# Mutating a minibinder against an HxlR family regulator

The target is an HxlR family transcriptional regulator from *Kibdelosporangium*, or possibly one domain of it.

Target sequence: MLIADCPARLAFDIVSNTWNAVVIWALKDGPLRHSELRRRIGGISAKVLTETLRRLTDYGLVRPAYELTALGRTMLGPIEAMGKWAHEHGPDVSVVR

Starting binder sequence: SIDDRGFLRAYREPGRLALTFIGLIIGAPVSEEEIEELKARLSKMTDEQAEPMFEAAEEMLQGIMPDEADEIVRRMREFYEEVKRQ

Predicted starting complex, target first:
């Protein structure tokens, strides 16, 4: 097992939870209210969004009403790298929709 | 065109494949069902399809765990090659 623990492993755990990542990404251009986030993301329940925002706030990545902290903005690059690949190449590696 | 919803859907669906793969390599909890699905997907990929996935994983990992990124990707490639040999 690799020893990438503590800060690095926590960062991976954060971005690998898809709702964490999508909420962080949705806030990239500035603050949004809860209802605006729900509309922008689509497919997320109010309960899940509320829970996700509470977690991200507890991690220090988001603050009410709701915007990325400086720490939260550091997650945008890694999320973008994976999201771009998935968008451009995901259909090629998945024949099942 | 890349809008937020399209980007977020891609991250949640095909992106999950790559995230599960990285998770397996670094020892994150990955169920046996997820491992079998990952192996099945990898076995059907060509090397040309796999290379962009490794490049994206490297770019992402350089941003969050730069000291470990090269080693993680190396192990991902080893796992992929082992799956292809099965």
């Amino acid at each position: 097992m690799l020893i990438a623990d503590c800060p690095a492993r926590l960062a991976f755990d954060i971005v690998s939870n898809t709702w964490n990542a999508v909420v962080i990404w949705a806030l990239k251009d500035g603050p949004l209210r809860h209802s605006e986030l729900r509309r922008r993301i689509g497919g997320i329940s109010a309960k899940v969004l509320t829970e996700t925002l509470r977690r991200l706030t507890d991690y220090g990545l988001v603050r009410p009403a709701y915007e990325l902290t400086a720490l939260g903005r550091t997650m945008l690059g890694p999320i973008e790298a994976m999201g771009k690949w998935a968008h451009e190449h995901g259909p090629d590696v998945s024949v099942v929709r | 065109s890349i809008d937020d919803r399209g980007f977020l859907r891609a991250y949640r669906e095909p992106g999950r494949l790559a995230l599960t793969f990285i998770g397996l390599i670094i020892g994150a909890p990955v169920s046996e069902e997820e491992i079998e699905e990952l192996k099945a997907r990898l076995s059907k990929m060509t090397d040309e399809q796999a290379e962009p996935m490794f490049e994206a994983a490297e770019e992402m990992l350089q941003g969050i765990m730069p000291d470990e990124a090269d080693e993680i990707v190396r192990r991902m490639r080893e796992f992929y090659e082992e799956v292809k040999r099965q």

All structures and effects on binding described here were computed, not measured.

## Candidate 1: Y11I and P52V

In the binder's first helix, Tyr11 hydrogen-bonded to the backbone of target Val15 and packed against Ala21, Ile79, Met82 and Gly83. Pro52, in its third helix, touched target His89. With Y11I and P52V, the candidate was predicted to bind far worse than the starting design and was discarded. It could not be placed reliably on the target. Isoleucine lacks tyrosine's reach and hydroxyl, but either mutation could have been responsible.

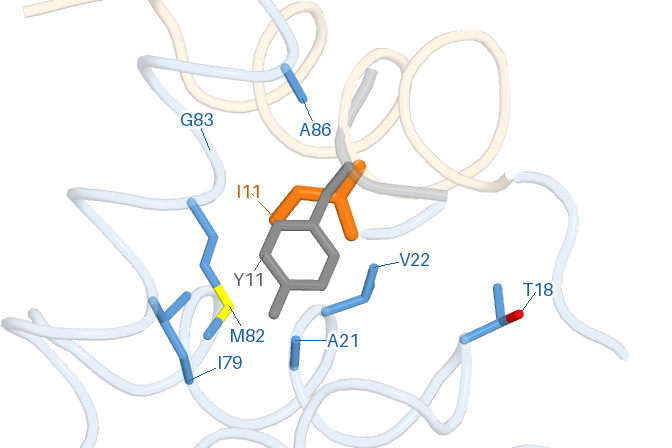
Y11I beside target Ala21, Ile79, Met82 and Gly83, with the old side chain gray, the new one orange and target residues blue. Here and below, any dashes link polar atoms that lie close in one sampled model; the discussion ignores those that don't recur across predictions.

## Candidate 2: Y11F

Y11F removed only the hydroxyl through which binder Tyr11 bonded to target Val15. This made a poorer predicted binder, so the starting design stayed. Phenylalanine preserved the ring's packing but lost the hydrogen bond, suggesting that this largely nonpolar site also rewards a donor for its backbone.

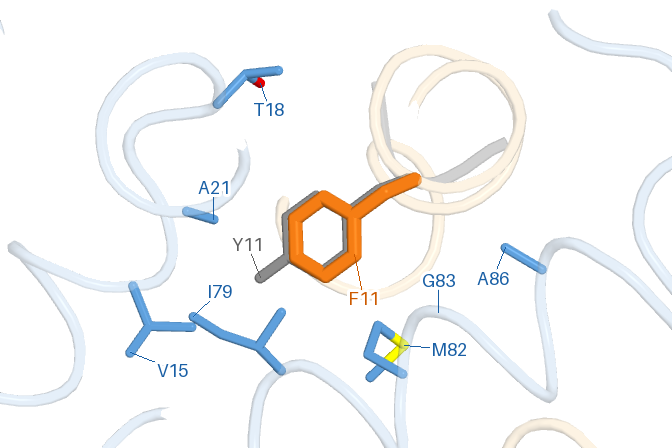
Y11F with target Val15, Ala21, Ile79 and Met82.

## Candidate 3: A10L and E59F

A10L enlarged a first-helix residue lying against target Ala86 and His87, while E59F replaced a third-helix glutamate touching target Ala81. Predicted binding was far worse, and neither mutation was kept. No dependable model of the complex emerged. Extra bulk at either position might have held the helices off the target.

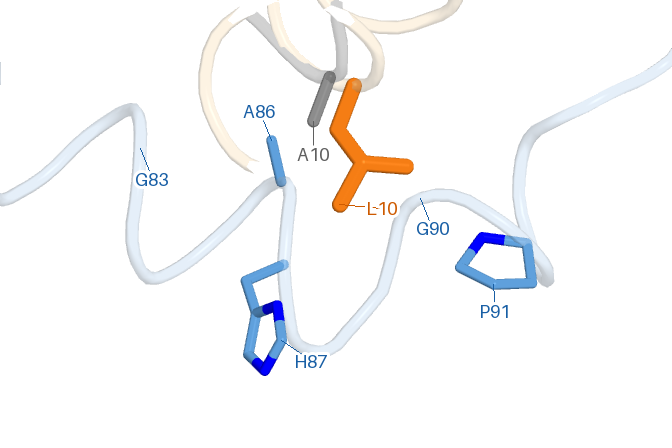
A10L near target Gly83, Ala86 and His87.

## Candidate 4: R41N and K44A

R41N and K44A changed the binder's second helix, where Arg41 only grazed target Val93 and Ser94, and Lys44 had no lasting contact. The candidate was predicted to bind better and became the best design so far. Asn41 hydrogen-bonded to the backbone of target Val95 and Val96, and Ala44 packed against Val95. Shorter, uncharged side chains may have let the target's valine-rich tail settle closer, although their separate contributions were unknown.

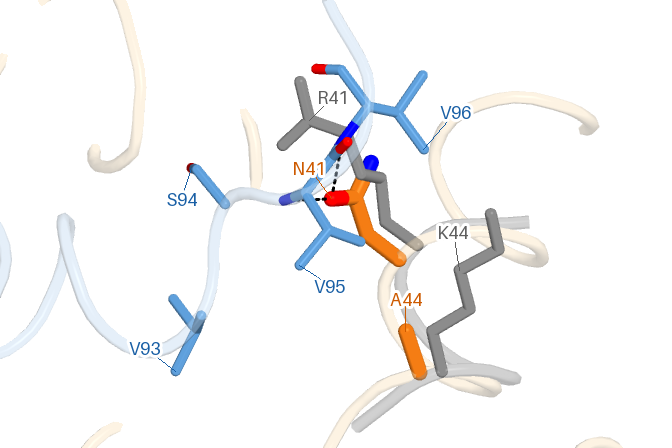
R41N and K44A beside target Val93, Ser94, Val95 and Val96.

## Candidate 5: R12Y and P52R

Binder Arg12, in the first helix, rested on target Thr18, and Pro52 on target His89. Combining R12Y with P52R gave a far poorer predicted binder than the best design so far, and both were dropped. The position of the binder became uncertain, leaving no contacts to explain the loss.

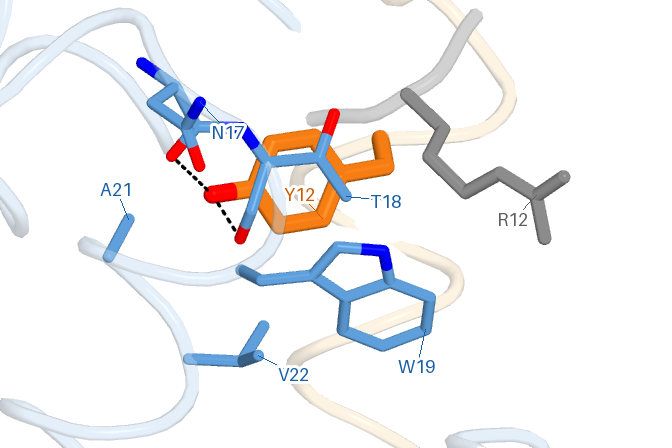
R12Y near target Thr18, Trp19 and Val22.

## Candidate 6: P14Y

P14Y replaced a first-helix proline that packed against target Trp85, Ala86 and Gly90. The result was a better predicted binder, and the mutation was carried forward. Tyr14 gave up Trp85 but kept Ala86 and Gly90 and extended to Pro91 and Ser94, while binder Leu17 picked up Trp85. Glycine and proline offer surfaces on which an aromatic ring can lie, so broader coverage of the target's last helix probably helped.

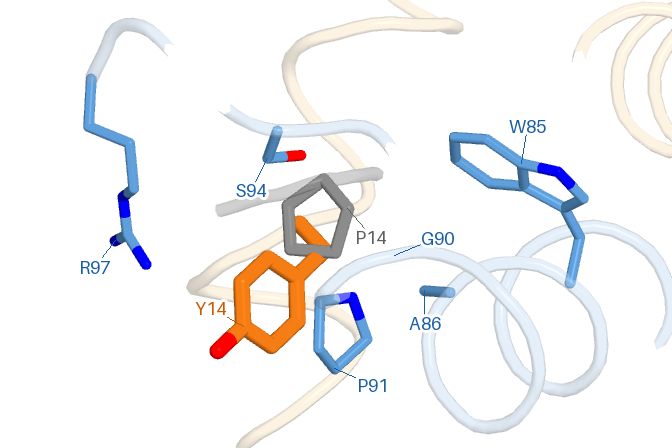
P14Y with target Trp85, Ala86, Gly90, Pro91 and Ser94.

## Candidate 7: L8M and N41A

Binder Leu8, in the first helix, touched target Val22, Trp25 and Ile41, while Asn41 bonded to the backbone of the target's tail. With L8M and N41A, the candidate was predicted to bind better, and it became the best design so far.

Met8 retained leucine's partners and also reached target Ala26 and Arg40. Nearby, binder Arg12 gained a hydrogen bond to target Thr18, and binder Asp4 traded a salt bridge with target Arg40 for a hydrogen bond to Trp25. Ala41 made little contact, so the asparagine's bonds appeared dispensable. Flexible methionine may have filled its site more fully, but it was not tested alone.

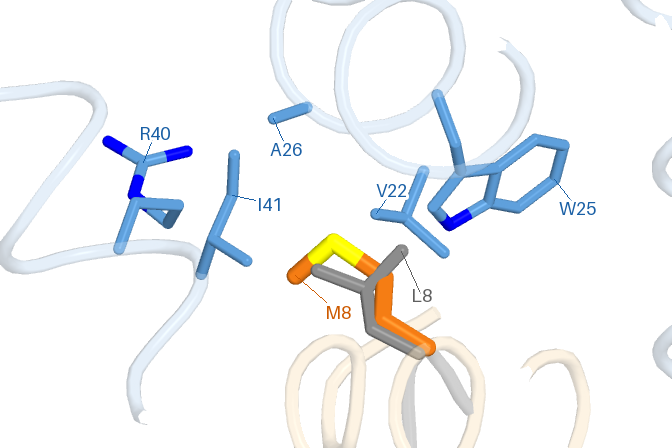
L8M among target Val22, Trp25, Ala26, Arg40 and Ile41.

## Candidate 8: F7V

F7V shrank a first-helix ring that spanned target Trp25, Ile79, Glu80, Gly83 and Lys84. The candidate was predicted to bind worse and was set aside. Val7 reached only Gly83, and the bond from binder Arg12 to target Thr18 disappeared. Valine was probably too short to bridge the target helices flanking this site.

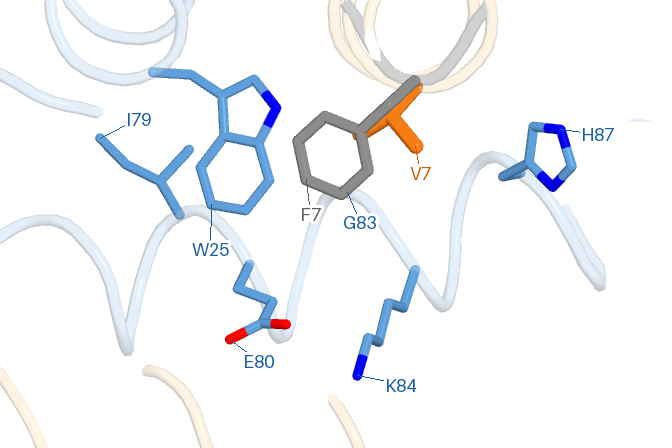
F7V with target Trp25, Ile79, Glu80, Gly83 and Lys84.

## Candidate 9: R12A and Y14V

Binder Arg12 hydrogen-bonded to target Thr18 and packed against Trp19 and Val22, while Tyr14 covered the region around target Pro91. Shortening both, through R12A and Y14V, produced a poorer predicted binder, which was not kept. Ala12 scarcely reached Thr18. Val14 touched Trp85, Ala86 and Gly90, as proline had, but missed Pro91 and Ser94. Lost coverage at either site could have explained the decline.

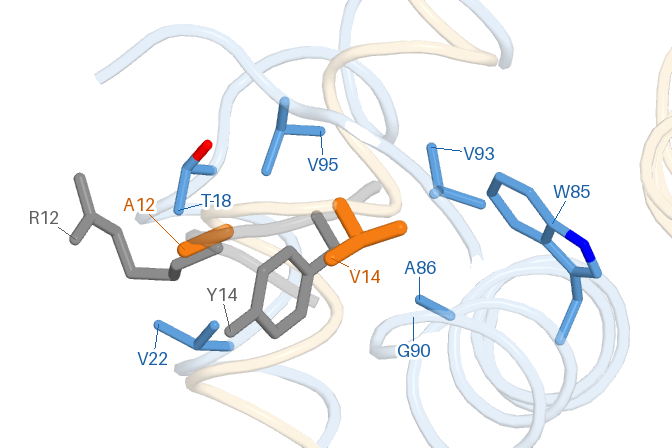
Y14V and R12A near target Thr18, Val22, Trp85, Ala86 and Gly90.

## Candidate 10: F7Y and I72L

F7Y added a hydroxyl to the binder ring lying between target Trp25 and Gly83, and I72L changed a fourth-helix residue touching target Leu2. Far worse binding was predicted, and the pair was rejected. Tyr7 hydrogen-bonded to the backbone of target Glu80 and Lys84 but left Ile79, while Leu72 held no steady contact. The new bonds may not have repaid the costs of burying a hydroxyl and losing nonpolar packing, though I72L could also have contributed.

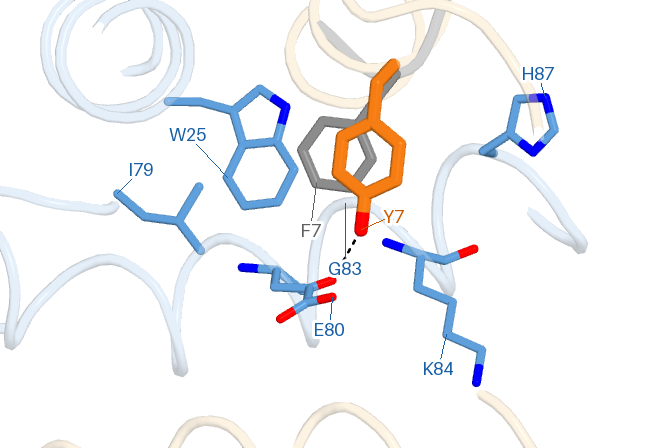
F7Y beside target Trp25, Ile79, Glu80 and Lys84.

## Candidate 11: R12A and L19I

R12A again removed the binder arginine bonded to target Thr18. It came with L19I, at a first-helix leucine touching target Phe12, Ser16 and Met82. This was a far poorer predicted binder, so the best design so far was unchanged. Ala12 was nearly out of contact, and Ile19 lost Met82. The drop exceeded that of candidate 9, hinting that isoleucine, which branches nearer the backbone, fitted this site poorly.

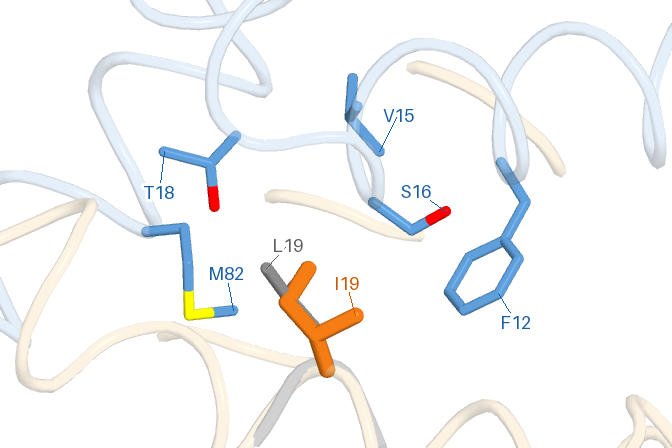
L19I with target Phe12, Ser16 and Met82.

## Candidate 12: I26Y and I72F

Binder Ile26, late in the first helix, packed on target Phe12 and hydrogen-bonded through its backbone to Arg9. Ile72 touched target Leu2. After I26Y and I72F, the candidate was predicted to bind worse, and both isoleucines were retained. Tyr26 bonded to and packed against Arg9 but left Phe12, and Phe72 found no stable partner. The rings apparently failed to reproduce the aliphatic packing, though their effects could not be separated.

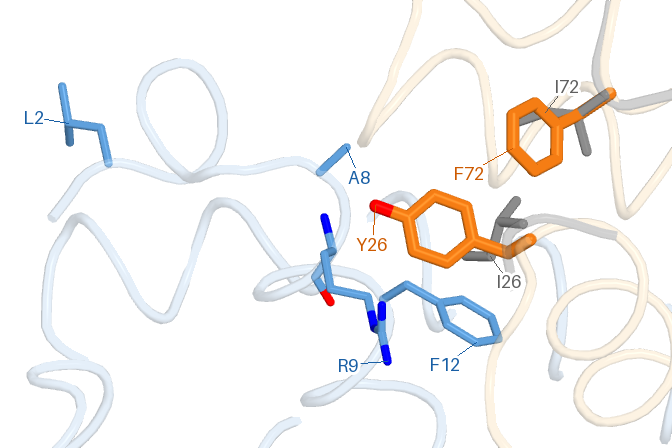
I26Y and I72F near target Leu2, Arg9 and Phe12.

## Candidate 13: M8F

M8F put a ring where binder Met8 lay among target Val22, Trp25, Ala26, Arg40 and Ile41. Predicted binding was worse, and methionine stayed. Phe8 touched the same residues, so its partners alone did not explain the result. Binder Asp4 returned from target Trp25 to Arg40, and Phe7 lost target Lys84, suggesting that the rigid ring disturbed its neighbors.

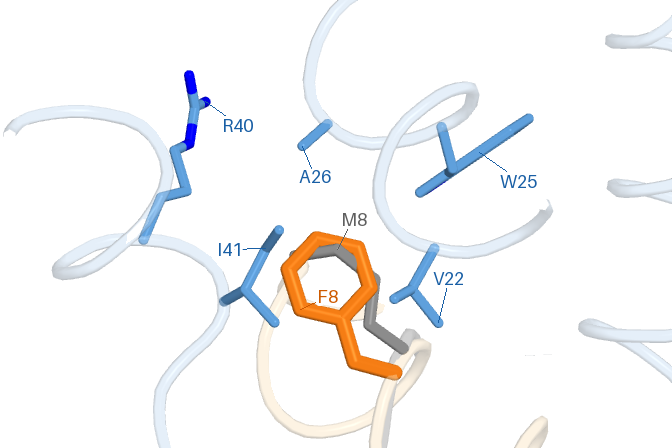
M8F among target Val22, Trp25, Ala26, Arg40 and Ile41.

## Candidate 14: A10L and Y14F

A10L enlarged the binder alanine against target Ala86 and His87, and Y14F removed the hydroxyl from the ring over target Gly90 and Pro91. The candidate was predicted to bind far worse and was discarded. Phe14 kept all of tyrosine's partners, whereas Leu10 lost Ala86. Together with candidate 3, this pointed toward crowding at position 10, without excluding a role for the hydroxyl.

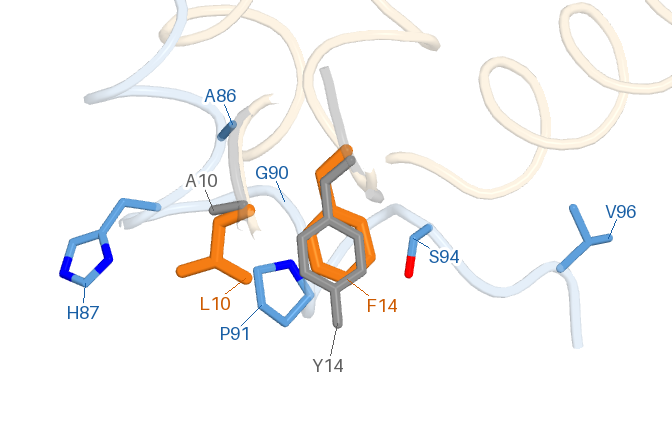
Y14F and A10L with target Ala86, His87, Gly90, Pro91 and Ser94.

## Candidate 15: A10Q and L19I

A10Q placed a longer, polar side chain at the binder's contact with target Ala86 and His87, while L19I reshaped its contact with Phe12, Ser16 and Met82. A far poorer predicted binder resulted, and neither mutation was adopted. Gln10 hydrogen-bonded to His87 but lost Ala86, and Ile19 again missed Met82. Both changes resembled earlier losses, so either might have done the damage.

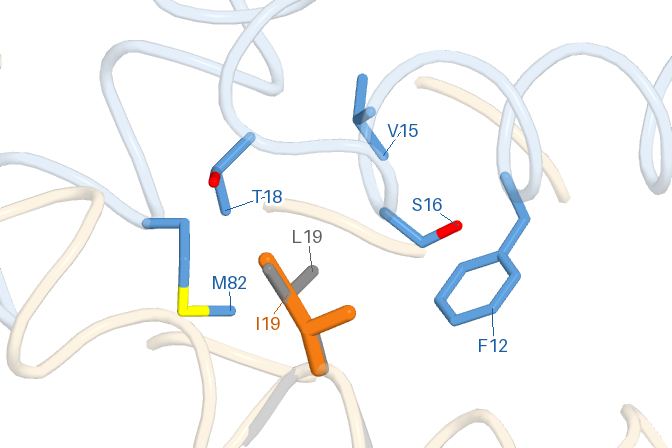
L19I beside target Phe12, Val15, Ser16 and Met82.

## Candidate 16: M60E

M60E introduced a charge in the binder's third helix, where Met60 packed on target Val15, Pro78 and Met82. The candidate was predicted to bind far worse and was rejected. Glu60 lost Val15 and remained against Pro78 and Met82. Burying a carboxylate there, with no compensating positive charge, was the likely penalty.

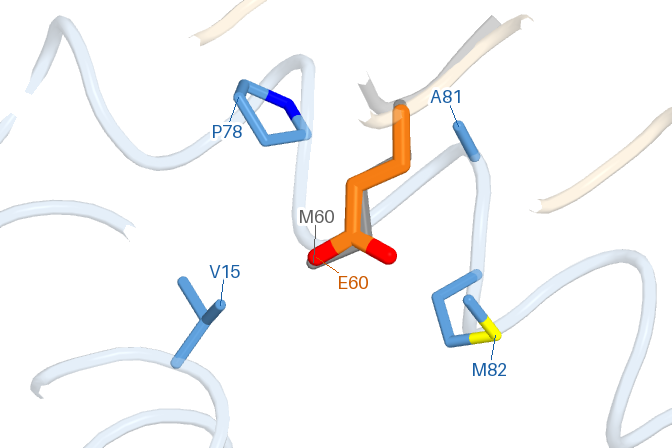
M60E with target Val15, Pro78 and Met82.

## The final design

Candidate 7 was the best overall and was predicted to bind far better than the starting design, with a confidently modelled interface. Relative to the start, it carried L8M, P14Y, R41A and K44A.

Final binder sequence: SIDDRGFMRAYREYGRLALTFIGLIIGAPVSEEEIEELKAALSAMTDEQAEPMFEAAEEMLQGIMPDEADEIVRRMREFYEEVKRQ

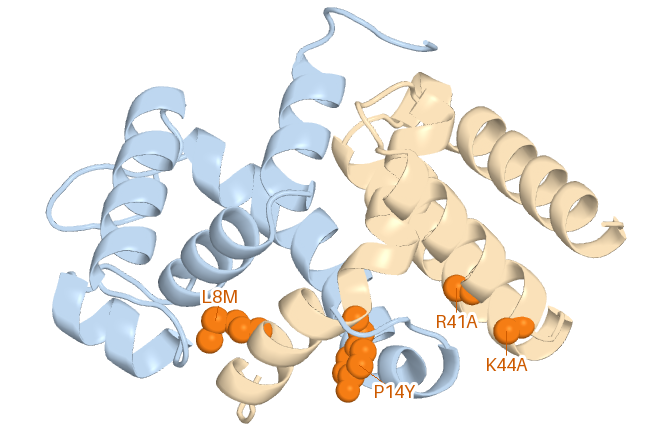
The final complex, with the target pale blue, the binder pale orange and side chains that differ from the start as orange spheres.

## What the predictions favored

The binder's first helix carried most of the interface, supported by the third. Single mutations favored phenylalanine over valine at binder position 7, methionine over phenylalanine at 8, and a tyrosine at 11 able to bond to the backbone of target Val15. They also favored tyrosine over proline at 14, covering target Gly90 and Pro91, and methionine over glutamate at 60.

Paired mutations gave less certain support to a small Ala10, a long, hydrogen-bonding Arg12, a Leu19 reaching target Met82, isoleucines at 26 and 72, and short, uncharged residues at 41 and 44.

The predictions argued against bulk at position 10, charge in the nonpolar patch around target Val15 and Met82, and shortening side chains that spanned the target's helices. New hydrogen bonds at positions 7 and 10 did not rescue candidates that also lost close nonpolar packing.